Scientist: How does a nanobody grip a site where greasy leucine and alanine side chains lie among serines and backbone groups that need hydrogen-bond partners? The target is a bacterial DUF2780 domain-containing protein.

Target sequence: MELIKLLTEKLGVSQDQAQGGAGLLFQLAKDKLGPEDFGQIAQQVPGIDAMVESAPESGMLGSALKGLASGLGGGNAGLGNLAGLAGGFSKLGMDSGMIGKFVPVLLSFVQAKGGEALKGMLSRALS

Starting nanobody: QVQLQESGGGLVQPGGSLRLSCAASGSISGVLVMGWYRQDPGKGRELVALINILGGTEYAGSVKGRFTISRDNAKNTVYLEMSSLKPEDTAVYYCNAVDADRDGRFVEFWGQGTQVTVSS

Co-folded model of the target and the binder:
């Protein structure tokens, strides 16, 4: 898959890490955008649904959330979304810093396929 | 172990501006959330601004429109641009960082604080 190859080449991650990491980020975008807007991105990213479905479960959250949740808000930028993302990346053998490295690659790929409008849509969904 | 190094505090007149910086260093490759809290003498710490690794931000109502938080993920550095400063912004400003360990548990770090004084 073209995006998976790009991720492995640019970031030095395995194919499983690239697929799982991208899947986690696209799952977050799908949850934020809803099906209509996410569908526009999906038209330009072959295999995106498979990536989202094969993403590791992001359900492991410790009790430490109570101390931070109100300070981060409850929305897409909230602590729950970040904890799930970090947990999923950790299951894949990647630290939280890889989250920040994946995002520019995804944005660049979507821009190349669907232009600045789709990049902007994805960027706002991931913020 | 993560260490936070703050800079940019100082004395400024009302209406003035300051830029705070905080760099995270040590055995890390990224930090999920960075931000700033402040504390008046005899009071608890209050949130000023946070920014997550995805770029999402949160501001205290008292600073919205006057303060801007940003981060450089490659440097693990957070910045707070403070403008239109008021005497009530006088406080010790603490850098805060949150990361996840390999078990997905949050780990929180604090800087030593930098004094901001707004005095006429």

Colleague: Every structure and effect here is computed, with no binding measurements behind it. Numbering is sequential along each chain, not by an antibody scheme. Initially, the binder's CDR1 lies by target Asp95 and Ser96, CDR2 by Leu72 and Leu82, and CDR3 reaches Leu65 and Leu68.

Scientist: True or false: Leu54→Phe in the binder boosts affinity.

Colleague: False; predicted affinity stays about level. In CDR2, Leu54 rests against target Leu82, Leu85, Ile99 and Leu126. The larger ring also reaches Leu25, Leu28, Val103 and Ser127, but the wider contact brings no clear gain. The starting design remains the parent sequence, on which each variant is built.

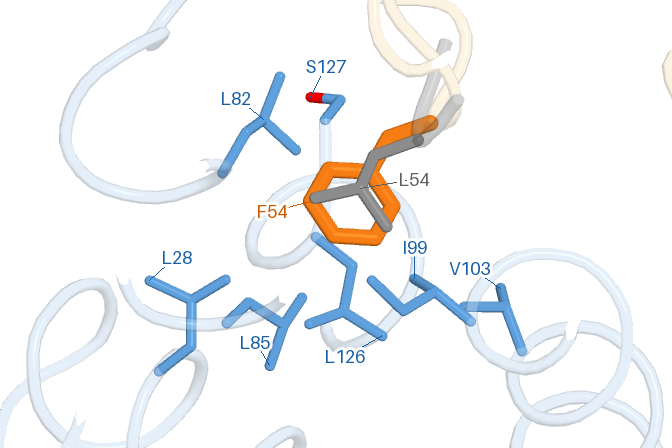
Leu54→Phe near target Leu82, Ile99 and Leu126, with the old side chain gray, the new one orange and target residues blue. Only one of the repeated predictions is pictured each time, with dashes for its possible hydrogen bonds; some don't hold up in repeat predictions, and the text doesn't count them.

Scientist: How do you rate Ser29→Asn + Leu32→Lys + Asn52→Ser?

Colleague: Harmful, the predictions suggest. In the parent sequence, Ser29 hydrogen-bonds to target Asp95, Leu32 touches target Ala86 and Ser96, and Asn52 bonds to the target's Ala77 backbone. The variant cannot be placed reliably. A charge replacing leucine may be costly, but no substitution is isolated.

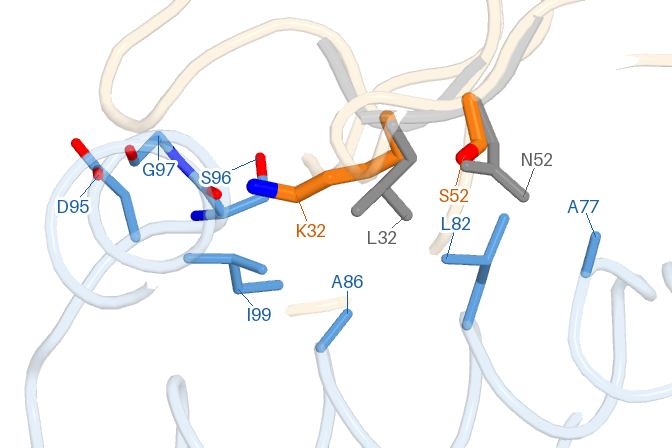
Leu32→Lys + Asn52→Ser overlaid on the parent's pose, near target Ala77, Ala86 and Ser96.

Scientist: Your verdict on Leu50→Trp: tighter, looser or the same?

Colleague: Tighter, as modelled. This CDR2 leucine meets only target Leu72, while tryptophan also covers Asn76 and Ala77. Its broad indole probably suits this loop surface. Binder Tyr37 also gains contact with target Ser70, and binder Glu108 bonds to the target's Ala69 backbone. Trp50 joins the parent sequence.

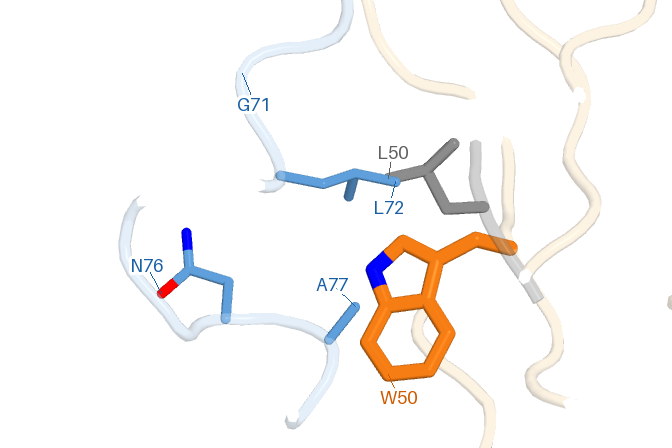
Leu50→Trp beside target Leu72, Asn76 and Ala77.

Scientist: Would Leu32→Tyr + Asn96→His + Phe106→Tyr make a stronger or weaker binder?

Colleague: Weaker, by prediction. Binder Leu32 now lies against target Leu82, Asn96 grazes target Ser70 and Leu72, and Phe106 sits among target Leu65, Leu68, Leu79 and Ala83. A hydroxyl could be unwelcome in that nonpolar patch, but with combined changes and no dependable pose, the cause stays open.

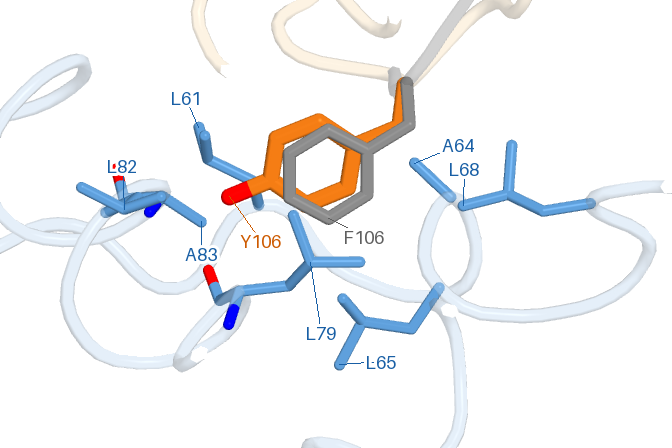
Phe106→Tyr overlaid on the parent's pose, near target Leu65, Leu68 and Leu79.

Scientist: Does Gly30→Asn favour or disfavour binding?

Colleague: It disfavours predicted binding. The backbone of this CDR1 glycine hydrogen-bonds to target Ser96. Asparagine merely brushes Ser96, Gly97 and Lys101, and binder Ser29 loses its packing against target Asp95. Glycine may let the loop approach more closely.

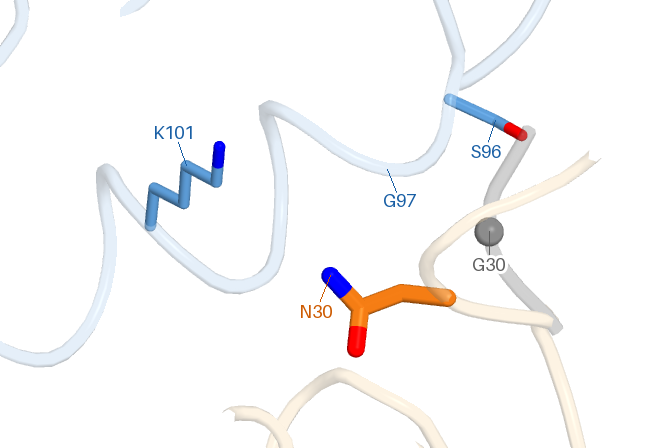
Gly30→Asn beside target Ser96, Gly97 and Lys101.

Scientist: Would Gly56→Gln disrupt binding?

Colleague: Yes, modelled binding suffers. This CDR2 glycine hardly reaches target Ser127, whereas glutamine lies against it and bonds to its backbone. However, binder Val33, Tyr37 and Glu108 lose interactions with target Leu72, Ser70 and Ala69, respectively, which may outweigh the new bond.

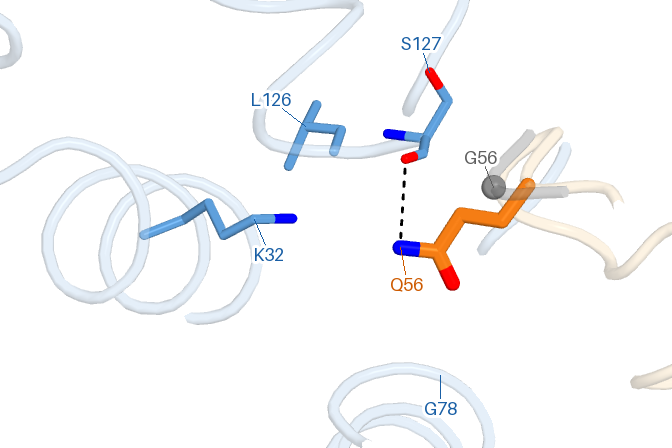
Gly56→Gln near target Leu126 and Ser127.

Scientist: True or false: Ile53→Met + Gly56→Ala + Glu108→Asp raises affinity.

Colleague: False; predicted affinity falls sharply, and no trustworthy pose emerges. In the parent sequence, Ile53 contacts target Ile99 and Gly100, while Glu108 in CDR3 hydrogen-bonds to target Ala69 and Ser70. The shorter aspartate might not reach them, though either CDR2 change could contribute.

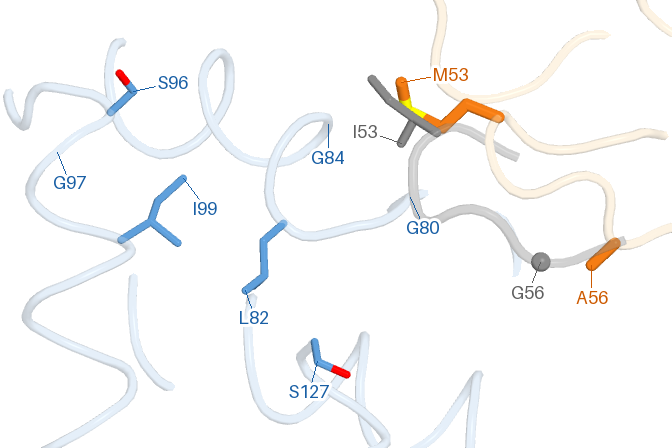
Ile53→Met + Gly56→Ala near target Leu82, Ile99 and Ser127.

Scientist: How would you rate Gly56→Leu?

Colleague: Most likely harmful to binding, as computed. Leucine turns a glancing contact with target Ser127 into packing, so the contacts don't explain the decline. Since polar glutamine also loses, the binder's loop may need glycine's backbone freedom.

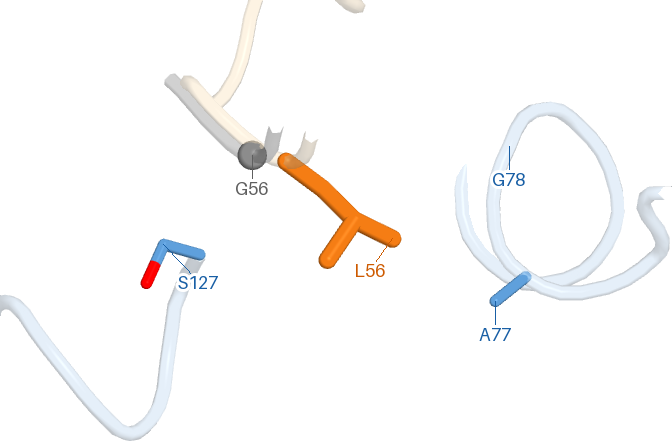
Gly56→Leu near target Ala77, Gly78 and Ser127.

Scientist: Tighter, looser or the same for Leu54→Ser + Gly56→Ala + Glu108→Asp?

Colleague: Far looser in the prediction, with no reliable placement. Serine would presumably give up Leu54's hydrophobic contact with target Leu82, Leu85 and Leu126. Yet the other two substitutions also appear in the earlier steep decline, so serine cannot be singled out.

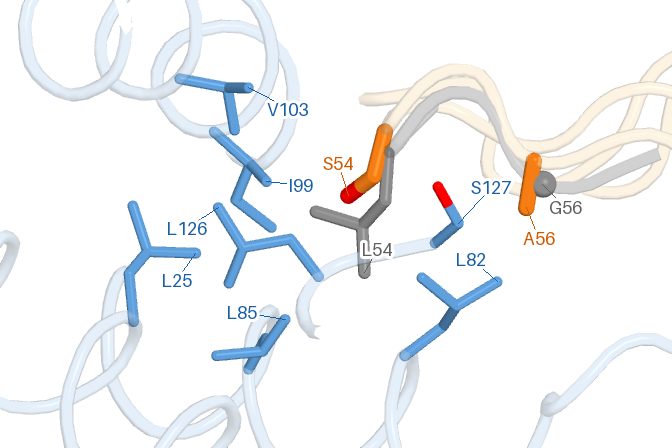
Leu54→Ser + Gly56→Ala overlaid on the parent's pose, near target Leu82, Leu85 and Leu126.

Scientist: With Phe106→Leu, is the binder stronger or weaker?

Colleague: Stronger, as predicted. This CDR3 residue keeps target Leu65, Leu68 and Leu79 and lets go of Ala83. A smaller, branched side chain may nest among those leucines more comfortably than a flat ring. The parent sequence now carries Trp50 and Leu106.

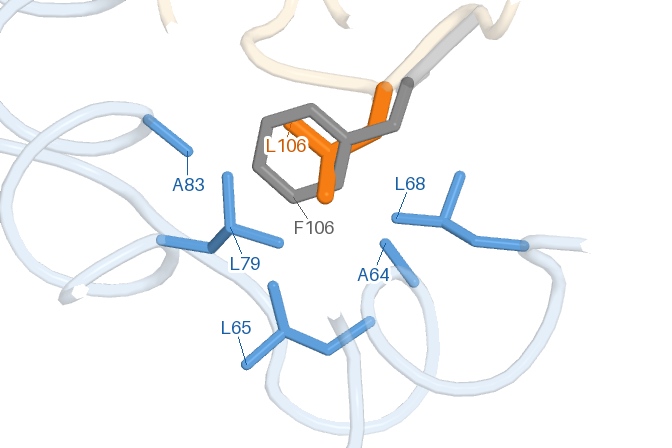
Phe106→Leu among target Leu65, Leu68, Leu79 and Ala83.

Scientist: Is Leu32→Ile favourable or unfavourable?

Colleague: Unfavourable for computed binding. In CDR1, isoleucine retains target Leu82 but loses Ala86. Binder Tyr37 gains a bond to the target's Ser70 backbone, but Asp99 loses its bond to target Ser96, and binder Ser29 and Ile53 lose packing. Branching nearer the backbone may nudge the neighbouring loops in this parent sequence.

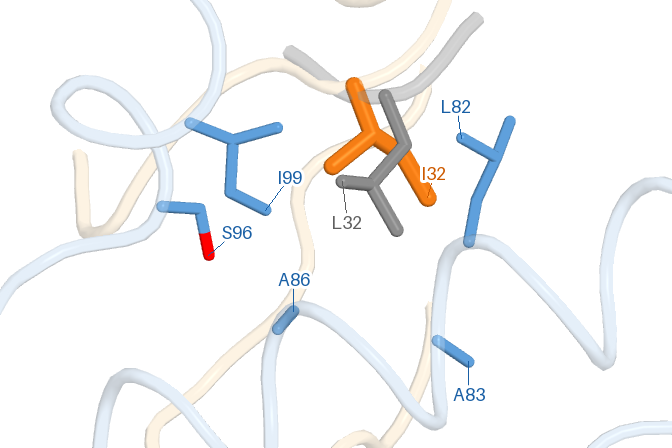
Leu32→Ile near target Leu82, Ala86 and Ser96.

Scientist: Would Ser29→Gly + Glu58→Asp + Leu106→Phe disrupt binding?

Colleague: Yes, binding is expected to weaken. Ser29's hydrogen bonds to target Ser96 and Gly97 disappear, position 58 loses its faint touch on target Asn76, and Phe106 regains target Ala83. Undoing the helpful leucine plausibly contributes, as may the lost bonds.

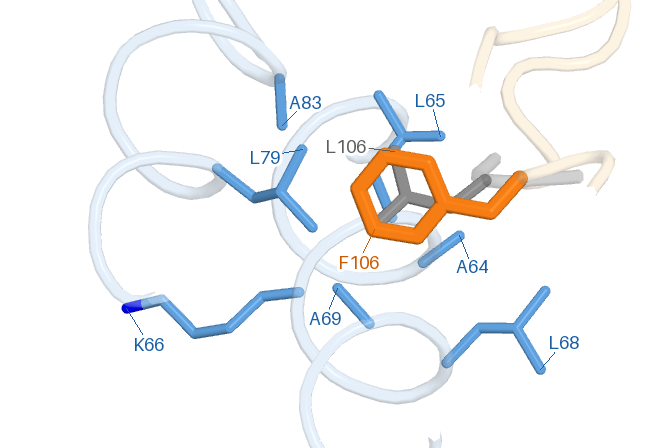
Leu106→Phe among target Leu65, Leu68, Leu79 and Ala83.

Scientist: True or false: Val31→Phe improves affinity.

Colleague: False; modelled affinity is about unchanged. Neither side chain at this CDR1 position makes lasting contact with the target, and the parent sequence keeps valine.

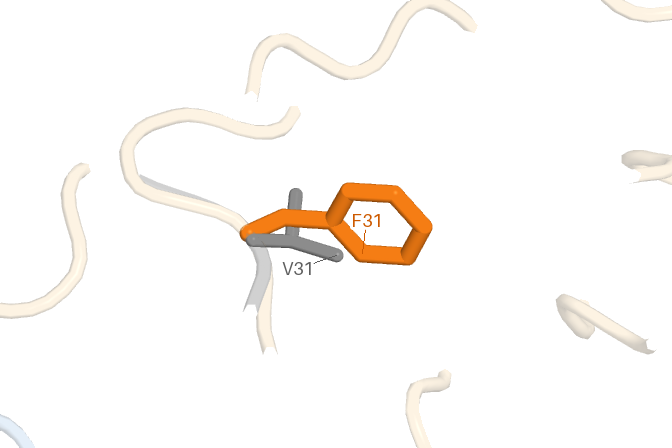
Val31→Phe, with no target residue near enough to draw.

Scientist: How do you rate Gly104→Thr + Leu106→Ser + Glu108→Gln?

Colleague: Very harmful, by prediction, and the binder shifts. Thr104 meets target Leu61, where glycine skimmed Met60 and Ala83. Ser106 only grazes the target's leucine patch, and Gln108 keeps target Leu68 without the bonds to Ala69 and Ser70. Losing nonpolar and polar anchors together probably unsettles CDR3.

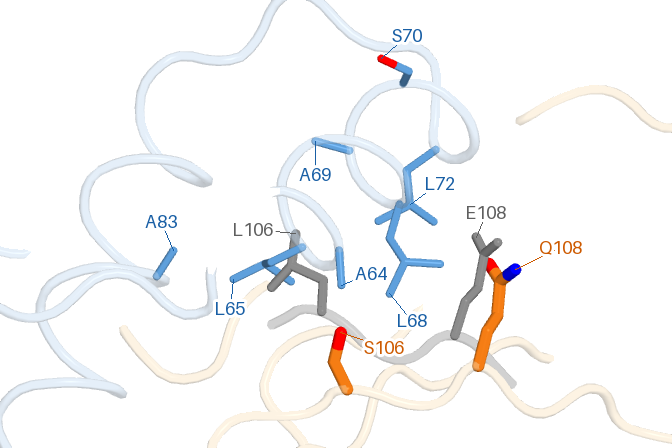
Leu106→Ser + Glu108→Gln near target Leu65, Leu68, Ala69 and Ser70.

Scientist: What is the verdict on Ala100→Trp?

Colleague: Looser, as computed. This CDR3 alanine scarcely meets target Ala86, while tryptophan spreads over Met60, Ala83, Ala86 and Gly87. Meanwhile, binder Val33, Tyr37 and Glu108 lose packing on target Leu72, Ser70 and Leu68. The bulk may lever the binder away from that loop.

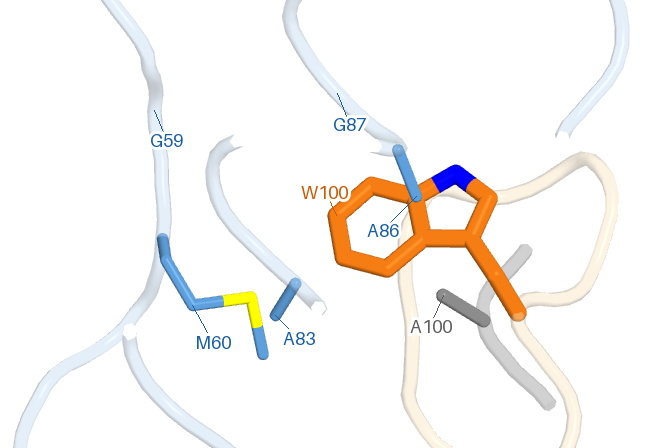
Ala100→Trp beside target Met60, Ala83, Ala86 and Gly87.

Scientist: Would Val31→Phe + Leu32→Ile + Leu54→Phe give a stronger or weaker binder?

Colleague: Stronger, in the prediction, and all three enter the parent sequence. Phe54 keeps target Leu82, Leu85 and Leu126 and adds Leu25, Leu28, Ile99, Val103 and Ser127. Ile32 trades target Ala86 for Ala83, while Phe31 still has no steady contact. Binder Ala100 gains packing on target Ala83, and Arg102 on target Ser90 and Lys91, although Gly30's bond to target Ser96 and Trp50's contact with target Ala77 go.

Separately, the phenylalanines are about neutral, Phe54 in an earlier parent sequence, and Ile32 is harmful. Their effects therefore seem to depend on context, perhaps through how the loops settle together.

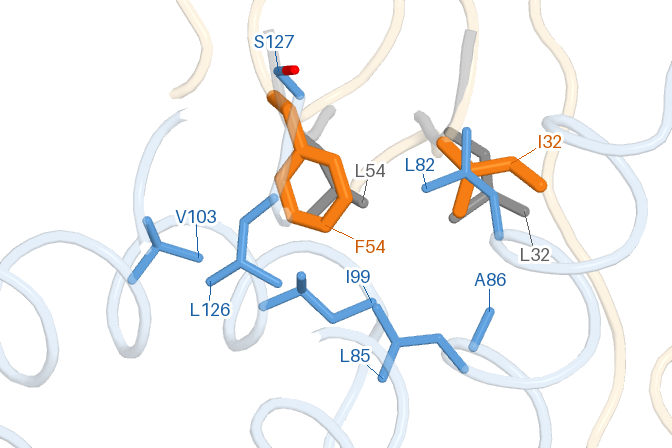
Leu54→Phe + Leu32→Ile near target Leu82, Leu85, Ile99 and Val103.

Scientist: Does Leu106→Met favour or disfavour binding?

Colleague: Neither; predicted binding is comparable. Methionine keeps target Leu68 and Leu79 and exchanges Leu65 for Ala83. The patch apparently accepts another flexible nonpolar side chain, but leucine stays.

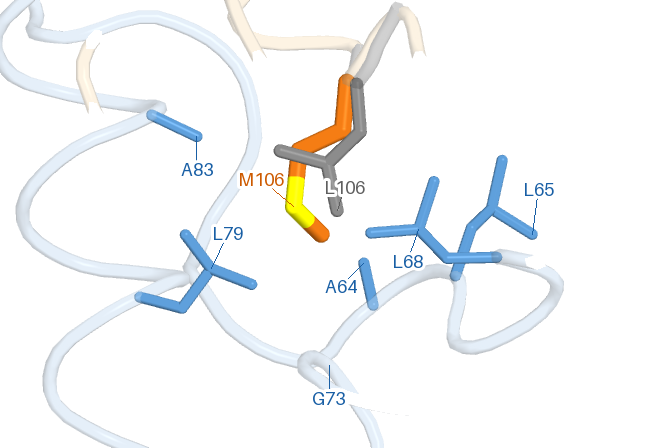
Leu106→Met among target Leu65, Leu68, Leu79 and Ala83.

Scientist: Which design comes out best overall?

Colleague: The one carrying Val31→Phe + Leu32→Ile + Leu50→Trp + Leu54→Phe + Phe106→Leu. It is predicted to be far better than the start, with a confidently modelled interface.

Its sequence: QVQLQESGGGLVQPGGSLRLSCAASGSISGFIVMGWYRQDPGKGRELVAWINIFGGTEYAGSVKGRFTISRDNAKNTVYLEMSSLKPEDTAVYYCNAVDADRDGRLVEFWGQGTQVTVSS

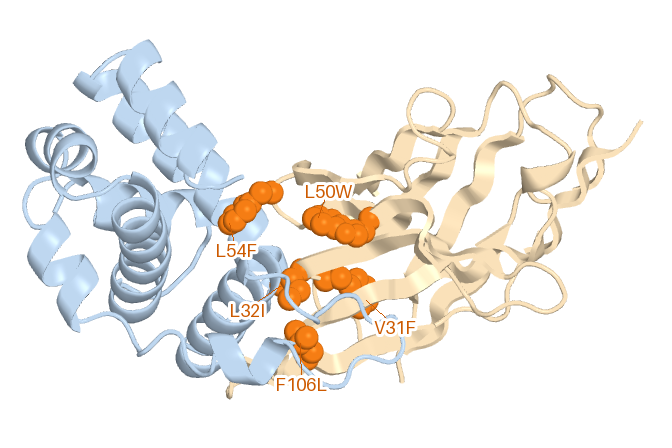
The whole final complex, with the target pale blue, the binder pale orange and side chains that differ from the start as orange spheres.

Scientist: So what does this target want from a binder?

Colleague: The predictions favour nonpolar side chains sized to each patch: a broad Trp50 against target Leu72, and leucine or methionine at 106 against target Leu68 and Leu79. Phe54 fills the hydrophobic pocket around target Leu82, Leu85 and Ile99, though a gain appears only alongside binder Ile32 and Phe31. They also favour keeping the polar links from Glu108 to target Ala69 and Ser70, and from Asp99 to target Ser96, although neither residue is varied alone.

They argue against replacing binder Gly30 or Gly56, or putting bulk at 100. Less certainly, since the evidence comes from combined substitutions, they disfavour polar residues at 54 and 106. Extra contact in one place tends not to pay when it loosens the modelled hold on the target's loop from Leu68 to Leu72.